# Substitutions in a minibinder against a DUF86 domain-containing protein

The target is a DUF86 domain-containing protein from Caldicellulosiruptor.

Target sequence: MVKREIVTQKVENIKARLKKIRLFSDLTLEQFLEDGIAQDVVVFNLFLIVQNLIDIGNHIISDNSLGEPSSYSDIPIILKRAKILSENEMQIFKSMIQFRNIIAHEYGKIDLHIVYDIFKNKLADIELIVSKFIEYCGI

Starting binder sequence: MSERRRLLREYLQEMLEDFDAILEEFDEDADDYISEEERRREREALAELRKPAERMLEYLEENE

Co-folded model of the target and the binder:
């Protein structure tokens, strides 16, 4: 059984980081591209959000013996196979992990147009994955 | 200094604390399902990602 306290803490961390990202939601694309501070805050919080999602996914897989991931990208696949995520939700989470890996390993090559699109249009995808974890864990 | 710069400084400080907590958890926690090689690689990547945030916080503090 996944510990509800651990998952609850990580969910609250994700919510706090979404709130920080939303402080910049009034920026136009032009303003965002000229504001290196806003860029770094958004990127760092997106990285930390996805890391928390990975950690929750790992706890679920481990506590329920659902498989043995060999990389973070295996986590959404295992969760879909266990019917915790739909195919669409698995692809969303997999894309988040791919983006997280770009942040971690290729920080200077991040496409800021993609970053802007994520925080303006795709925060609901993050909330969707969080909601699936909340539902499964019963919190 | 503008209110946005003060807010950013506070967020960077909090984010550095969160990075440190994640790194500590990485060394001690349930991520032991990740291979030893991948664990080491991810820890190194997290440590490198932390450095730009440190430099930016230093810049903000020096230019206050």
């Amino acid at each position: 059984m996944v510990k509800r306290e651990i998952v609850t803490q990580k969910v609250e961390n994700i919510k706090a980081r979404l709130k920080k990202i939303r402080l910049f939601s009034d920026l136009t694309l032009e303003q965002f591209l000229e504001d290196g501070i806003a860029q770094d805050v958004v990127v760092f919080n997106l990285f930390l959000i996805v890391q928390n999602l990975i950690d929750i996914g790992n706890h679920i897989i481990s506590d329920n013996s659902l498989g043995e991931p060999s990389s973070y990208s295996d986590i959404p696949i295992i969760l879909k196979r266990a019917k915790i995520l739909s195919e669409n939700e698995m692809q969303i989470f997999k894309s988040m992990i791919q983006f997280r890996n770009i942040i971690a390993h290729e920080y200077g090559k991040i496409d800021l147009h993609i970053v802007y699109d994520i925080f303006k249009n795709k925060l609901a995808d993050i909330e969707l994955i969080v909601s699936k974890f909340i539902e499964y864990c019963g919190i | 200094m503008s209110e946005r710069r003060r807010l950013l400084r506070e967020y960077l400080q909090e984010m550095l604390e969160d990075f440190d907590a994640i790194l500590e958890e990485f060394d001690e926690d349930a991520d032991d399902y990740i291979s030893e090689e991948e664990r080491r690689r991810e820890r190194e990547a997290l440590a490198e990602l932390r450095k730009p945030a440190e430099r930016m916080l230093e810049y903000l503090e020096e230019n206050e």

All structures and outcomes described here are computed rather than measured, and real binding may differ.

## Round 1: p.Ile34Leu/p.Pro52Gln

The predicted effect of p.Ile34Leu/p.Pro52Gln is much stronger binding. The starting design has no reliably modelled position on the target, whereas the variant sets loop residue Leu34 against target Tyr72, and Gln52, in helix 2, against target Phe44 and Tyr107. Removing a proline may let that helix form more regularly, although the substitutions are not tested separately. This variant becomes the current lead.

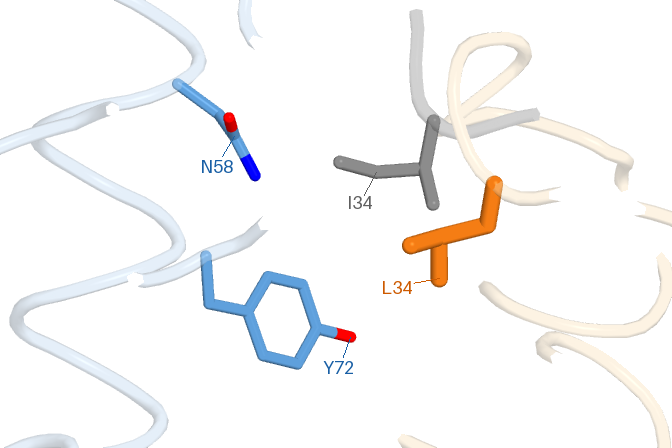
Binder substitution p.Ile34Leu near target Asn58 and Tyr72, with the old side chain gray, the new one orange and target residues blue. Dashes in these pictures mark polar contacts in a single prediction; the text counts only contacts that most of the models share.

## Round 2: p.Asp18Thr/p.Glu42Tyr

The pair p.Asp18Thr/p.Glu42Tyr is predicted to disfavor binding strongly. In the current lead, Asp18 of helix 1 forms a salt bridge with target Arg17, hydrogen-bonds to Asn13 and touches Leu48. Binder Glu42, in helix 2, pairs with target Arg100 and hydrogen-bonds to His105. The variant cannot be placed with confidence, plausibly because neutral side chains cannot complement those arginines, and it is discarded.

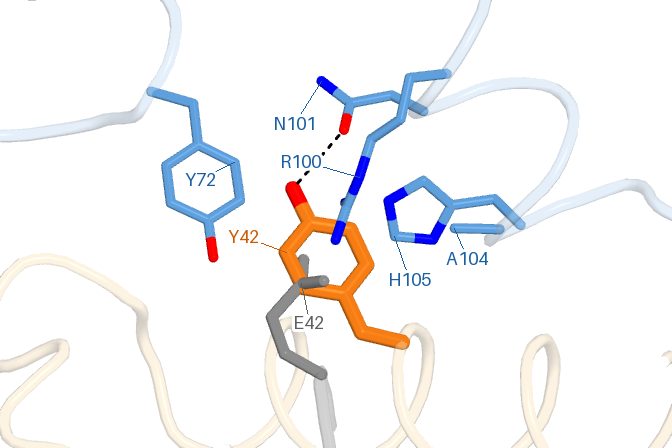
Binder substitution p.Glu42Tyr near target Tyr72, Arg100 and His105.

## Round 3: p.Phe19Tyr/p.Tyr33Leu

The modelled interaction of p.Phe19Tyr/p.Tyr33Leu loses strength against the current lead. Tyr19, in helix 1, rests on target Phe47 and Leu48 as phenylalanine does. In the binder loop, Leu33 still meets target Pro69, Ser70, Ser71 and Tyr72, but lacks the tyrosine's packing and hydrogen bond with target Asn58. Leucine may cover this surface less well than a flat ring. The pair is not kept.

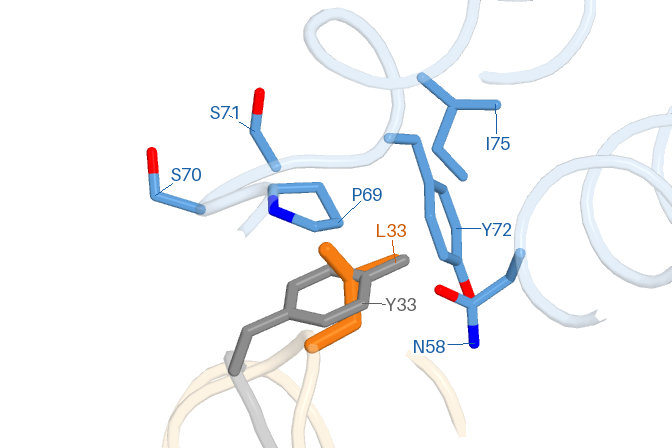
Binder substitution p.Tyr33Leu near target Asn58, Pro69, Ser70, Ser71 and Tyr72.

## Round 4: p.Leu46Phe

The p.Leu46Phe variant shows essentially unchanged predicted binding. Both side chains at this helix 2 position lie against target Phe47, and the ring also reaches Gln51. The site apparently accepts extra bulk without rewarding it, so the current lead retains leucine.

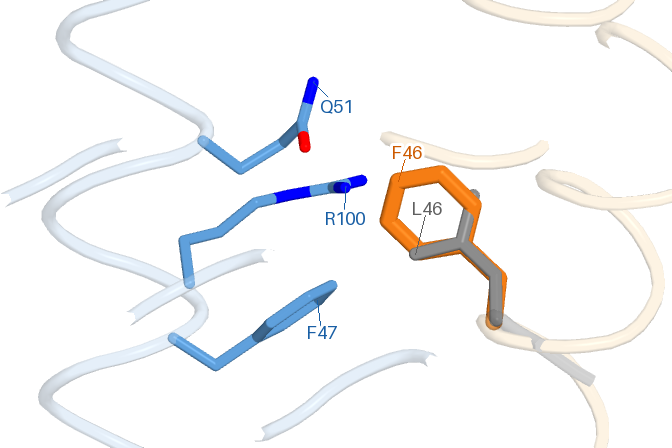
Binder substitution p.Leu46Phe near target Phe47, Gln51 and Arg100.

## Round 5: p.Phe19Tyr/p.Tyr33Phe

The computed affinity of p.Phe19Tyr/p.Tyr33Phe is higher than that of the current lead. Binder Tyr19 keeps its packing and now hydrogen-bonds to the backbone of target Phe44, while binder Phe33 gives up Asn58 but covers the target from Pro69 to Tyr72. Elsewhere, binder Glu14 gains a salt bridge to target Arg17, binder Met15 reaches target Asn45, and binder Asp31 hydrogen-bonds to target Tyr72.

This variant differs from that of round 3 only at position 33, so phenylalanine suits the site better than leucine, and the Asn58 hydrogen bond appears dispensable. Both substitutions are carried forward.

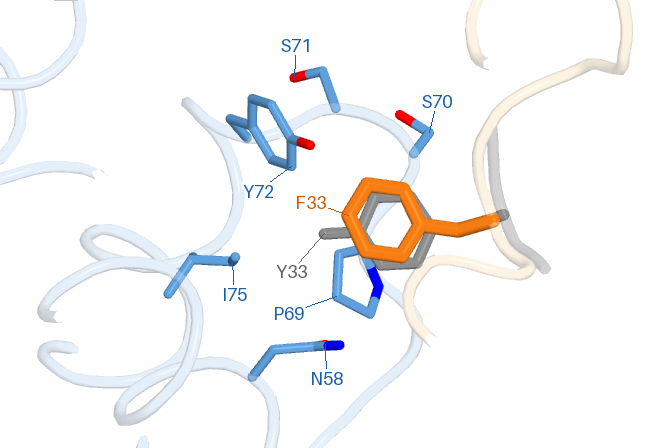
Binder substitution p.Tyr33Phe near target Asn58, Pro69, Ser70, Ser71 and Tyr72.

## Round 6: p.Tyr11Thr

With p.Tyr11Thr, the binder is expected to bind less tightly. Tyr11, in helix 1, spans target Lys20, Leu23 and Phe24, whereas threonine reaches only Lys20. Binder Tyr19 also loses its backbone hydrogen bond. New packing by binder Leu8 and Met56 apparently cannot make up for the uncovered hydrophobic patch, and Tyr11 stays.

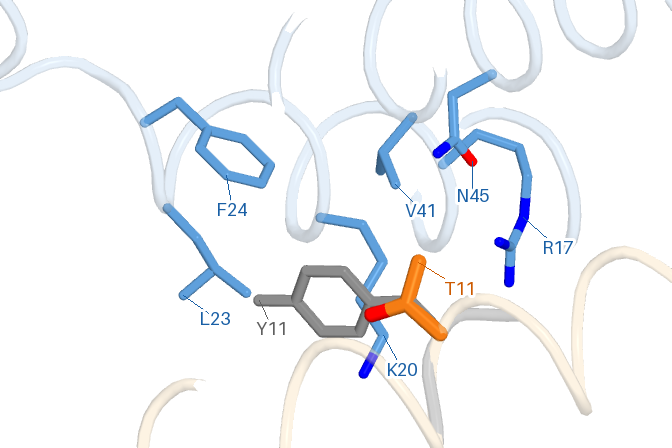
Binder substitution p.Tyr11Thr near target Lys20, Leu23 and Phe24.

## Round 7: p.Tyr11Phe/p.Glu14Leu

Binding is predicted to become much weaker with p.Tyr11Phe/p.Glu14Leu. Binder Phe11 preserves the tyrosine's packing and adds target Val41. One turn along helix 1, however, Leu14 only grazes target Arg17 and Lys20, with which glutamate forms salt bridges. The binder also loses the Tyr19 hydrogen bond and the packing of Glu42 on target Tyr72, while its Tyr59 and Leu60 reach target Ile37. A hydrophobic group beside positive charges may be unfavorable, but the missing hydroxyl at position 11 could also matter. Neither substitution is adopted.

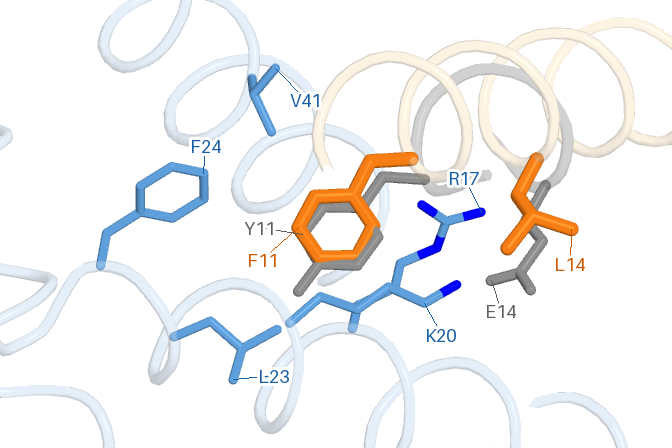
Binder substitutions p.Tyr11Phe/p.Glu14Leu near target Arg17, Lys20, Leu23, Phe24 and Val41.

## Round 8: p.Tyr19Leu

In the model, p.Tyr19Leu strongly disfavors binding. Leucine makes only marginal contact with target Leu48, giving up Phe47 and the hydrogen bond to the Phe44 backbone. Although binder Leu8 and Gln52 gain packing, binder Glu14, Ile22 and Glu42 each lose contacts. The aromatic ring thus seems to help seat the wider interface, and it is retained.

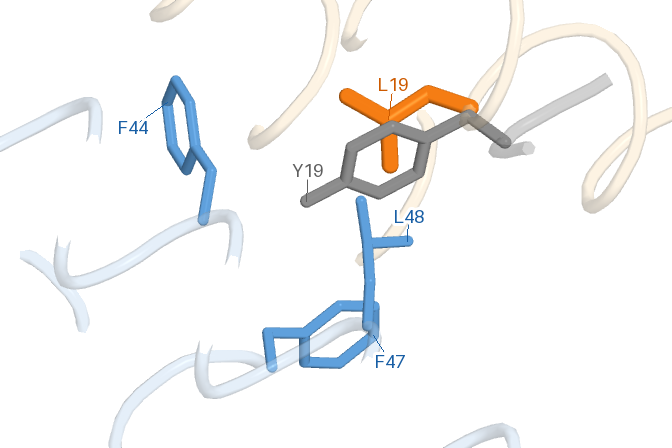
Binder substitution p.Tyr19Leu near target Phe44, Phe47 and Leu48.

## Round 9: p.Glu14Gln/p.Leu46Val

The predicted interaction of p.Glu14Gln/p.Leu46Val roughly keeps the strength of the current lead. Binder Val46 still touches target Phe47, while binder Gln14 forfeits the salt bridges to target Arg17 and Lys20. Unless the substitutions offset each other, those bridges contribute little, and their loss alone is unlikely to explain round 7. The current lead is unchanged.

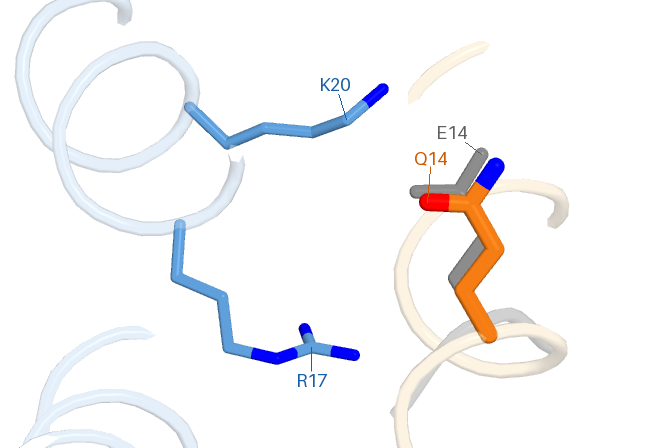
Binder substitution p.Glu14Gln near target Arg17 and Lys20.

## Round 10: p.Phe33Tyr/p.Arg41His/p.Leu46Val

The p.Phe33Tyr/p.Arg41His/p.Leu46Val variant shows reduced predicted binding. In helix 2, His41 touches target His105 as arginine does, and Val46 stays on target Phe47. Binder Tyr33 keeps target Pro69 but leaves Ser70, Ser71 and Tyr72. That shift is a plausible cause, though tyrosine covers these residues in earlier designs and its effect is not isolated here. The set is dropped.

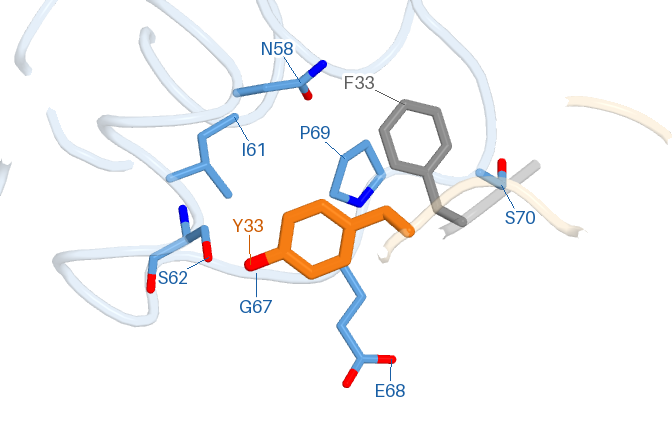
Binder substitution p.Phe33Tyr near target Asn58, Ile61, Pro69 and Ser70.

## Round 11: p.Asp18Trp

The modelled affinity of p.Asp18Trp is far below that of the current lead. Tryptophan packs against target Asn13, Arg17 and Leu48, but cannot reproduce the aspartate's salt bridge to Arg17. Binder Gln52 gains target Tyr107, while binder Tyr19 and Leu49 lose their contacts with target Phe44. As round 2 also hints, the site seems to prefer a small acidic residue, and Asp18 is kept.

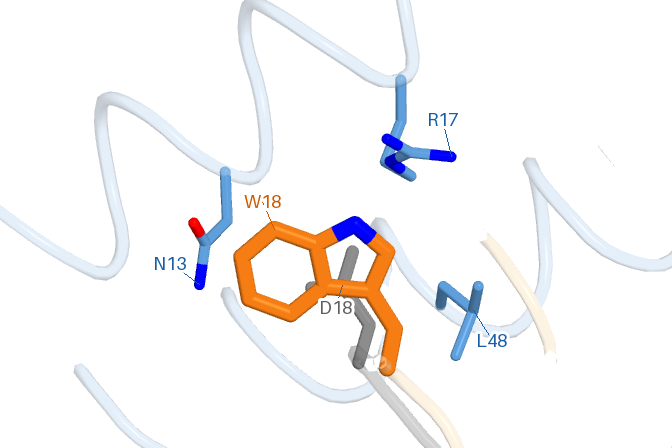
Binder substitution p.Asp18Trp near target Asn13, Arg17 and Leu48.

## Round 12: p.Arg4Phe/p.Phe26Val/p.Ala45Tyr

With p.Arg4Phe/p.Phe26Val/p.Ala45Tyr, the binder is expected to bind far less tightly. In the current lead, helix 1 supplies Arg4, which pairs with target Asp35, and Phe26, which just brushes target Tyr72. Ala45 of helix 2 sits against target Ala104. The variant has no dependable bound arrangement and is discarded. A lost charge pair, poorer packing within the binder or crowding by tyrosine could each be responsible.

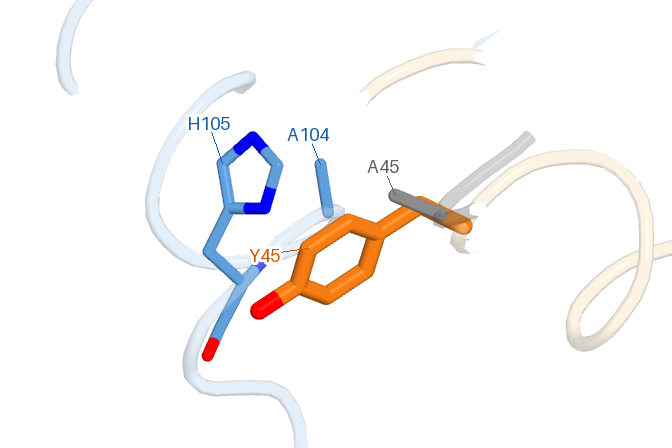
Binder substitution p.Ala45Tyr near target Ala104 and His105, with the variant overlaid on the earlier design's pose.

## Round 13: p.Met15Leu/p.Glu25Asn

The predicted effect of p.Met15Leu/p.Glu25Asn is weaker binding. Both positions lie in helix 1. Flexible Met15 reaches target Phe44, Asn45 and Leu48, whereas branched leucine retains only Phe44. Binder Asn25 makes no lasting contact, removing both a salt bridge to target Lys10 and a possible repulsion from target Asp55. Binder Arg4 and Glu14 each lose a salt bridge, and binder Ile22 leaves target Gln51. Either substitution could loosen the helix's fit, and neither is kept.

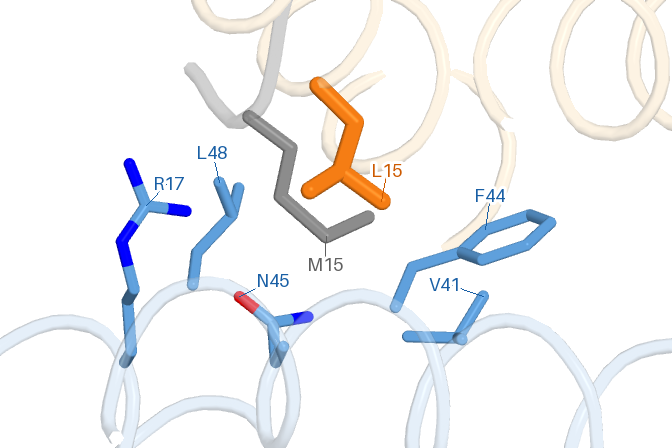
Binder substitution p.Met15Leu near target Phe44, Asn45 and Leu48.

## Round 14: p.Arg5Asn

Early in helix 1, p.Arg5Asn is predicted to favor binding. Neither side chain makes a persistent contact with the target, and the only change elsewhere is a lost hydrogen bond between binder Asp31 and target Tyr72. The contacts do not explain the gain. The variant becomes the current lead.

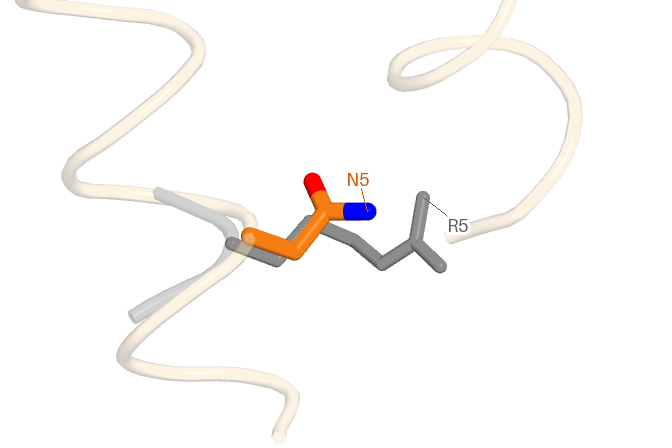
Binder substitution p.Arg5Asn, with no target residue close enough to be drawn.

## Round 15: p.Leu8Ile/p.Ile22Leu/p.Leu46Ile

The computed interaction of p.Leu8Ile/p.Ile22Leu/p.Leu46Ile gains strength over the current lead. In helix 1, Ile8 keeps target Phe24 and trades Val41 for Ile37, while Leu22 remains on target Gln51. Binder Ile46 stays against target Phe47. These exchanges preserve size and hydrophobicity but move the side-chain branch point, which may refine the fit. None can be credited individually, and all are carried forward.

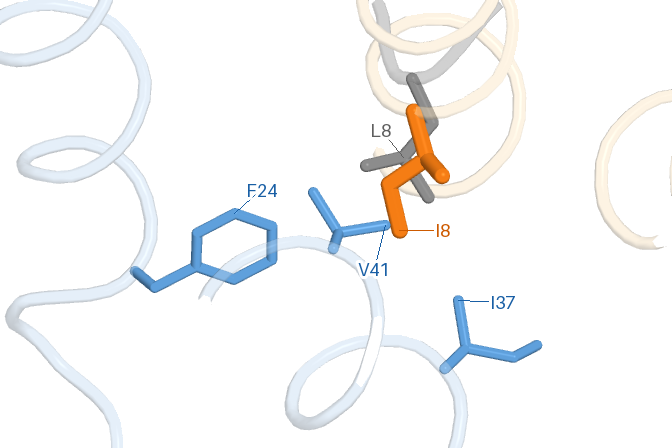
Binder substitution p.Leu8Ile near target Phe24, Ile37 and Val41.

## Round 16: p.Ala45Thr

The p.Ala45Thr variant shows reduced binding in the prediction. Binder Thr45 keeps the alanine's contact with target Ala104 and adds Phe47. Its branched, polar side chain may nevertheless crowd this close approach or suit helix 2 less well, so alanine remains.

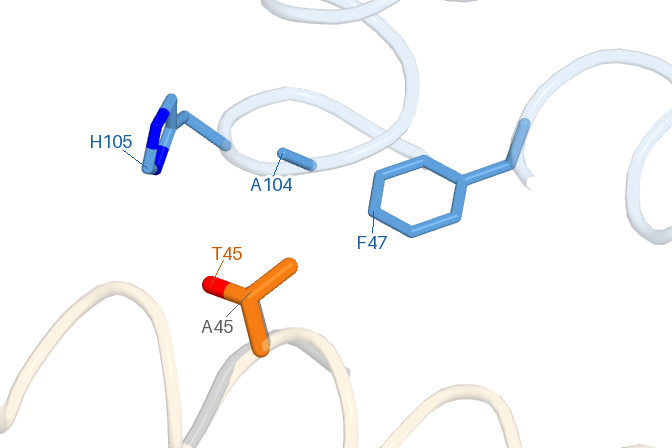
Binder substitution p.Ala45Thr near target Phe47, Ala104 and His105.

## Round 17: p.Glu10Arg/p.Ala45Thr

The predicted affinity of p.Glu10Arg/p.Ala45Thr is lower than that of the current lead. Position 10 of helix 1 has no stable target contact with either charge. Binder Thr45 again touches target Ala104, this time also hydrogen-bonding to its backbone. Since threonine alone is unfavorable, it is the likelier cause despite that bond. The pair is not adopted.

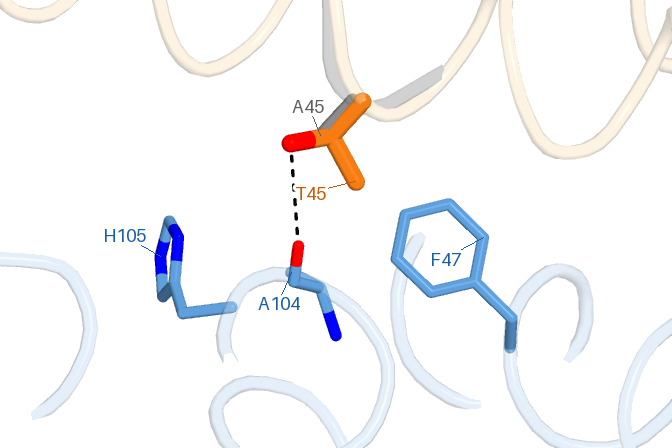
Binder substitution p.Ala45Thr, from the double variant, near target Phe47, Ala104 and His105.

## Round 18: p.Met56His

With p.Met56His, the binder is expected to bind less tightly. Met56, in helix 2, lies against target Ile37 and Asp40. Histidine keeps both, hydrogen-bonds to Asp40 and reaches Phe44, while binder Leu12 gains target Val41. These added contacts do not account for the decline, though burying a polar ring may cost more than it returns. Methionine is retained.

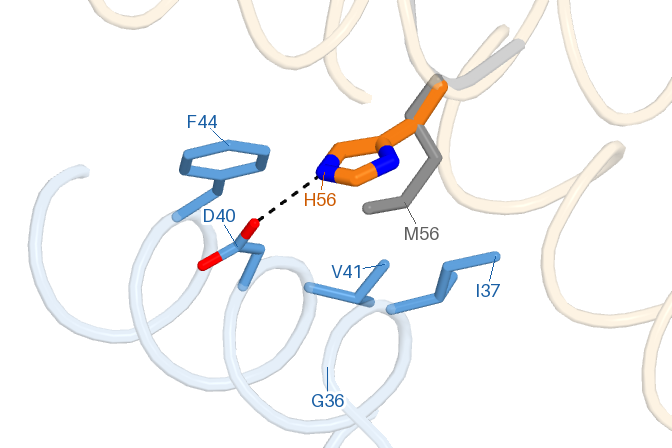
Binder substitution p.Met56His near target Ile37, Asp40 and Phe44.

## The final design

The best design is that of round 15, p.Arg5Asn/p.Leu8Ile/p.Phe19Tyr/p.Ile22Leu/p.Tyr33Phe/p.Ile34Leu/p.Leu46Ile/p.Pro52Gln. Its interface is modelled with confidence, and its predicted binding far exceeds that of the starting design.

Final binder sequence: MSERNRLIREYLQEMLEDYDALLEEFDEDADDFLSEEERRREREAIAELRKQAERMLEYLEENE

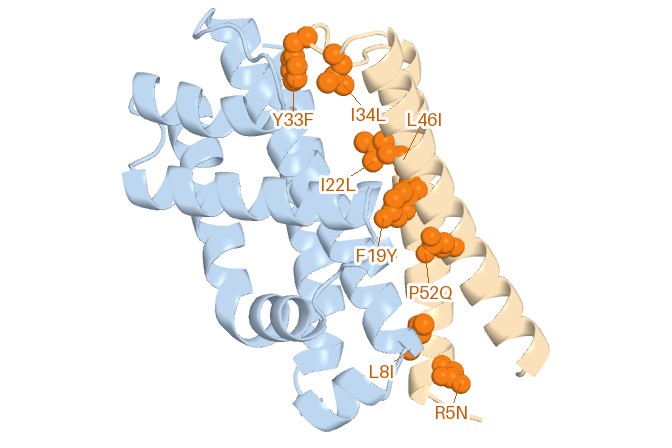
The final complex, with the target pale blue, the binder pale orange and side chains that differ from the start as orange spheres.

## What the target wants from a binder

The predictions favor hydrophobic cover of target Phe44, Phe47 and Leu48, supplied by the binder's aromatic Tyr19 and flexible Met15, with Leu12, Ile46 and Leu49 alongside. They also favor a large ring at binder position 11, over target Lys20, Leu23 and Phe24. In the binder loop, Phe33 and Leu34 suit the target stretch ending at Tyr72.

Around this packing, the preferred designs keep binder Asp18 opposite target Arg17 and binder Glu42 opposite target Arg100, although Glu42 is never changed alone. Binder position 14 appears to accept glutamate or glutamine, and position 46 a range of hydrophobic residues. Small alanine is favored at binder position 45, and methionine over histidine at 56.

The predictions argue against replacing the binder's rings at 11, 19 or 33 with smaller side chains, adding bulk at 18 or 45, and probably placing proline at 52. An extra contact or hydrogen bond does not in itself lead to tighter predicted binding.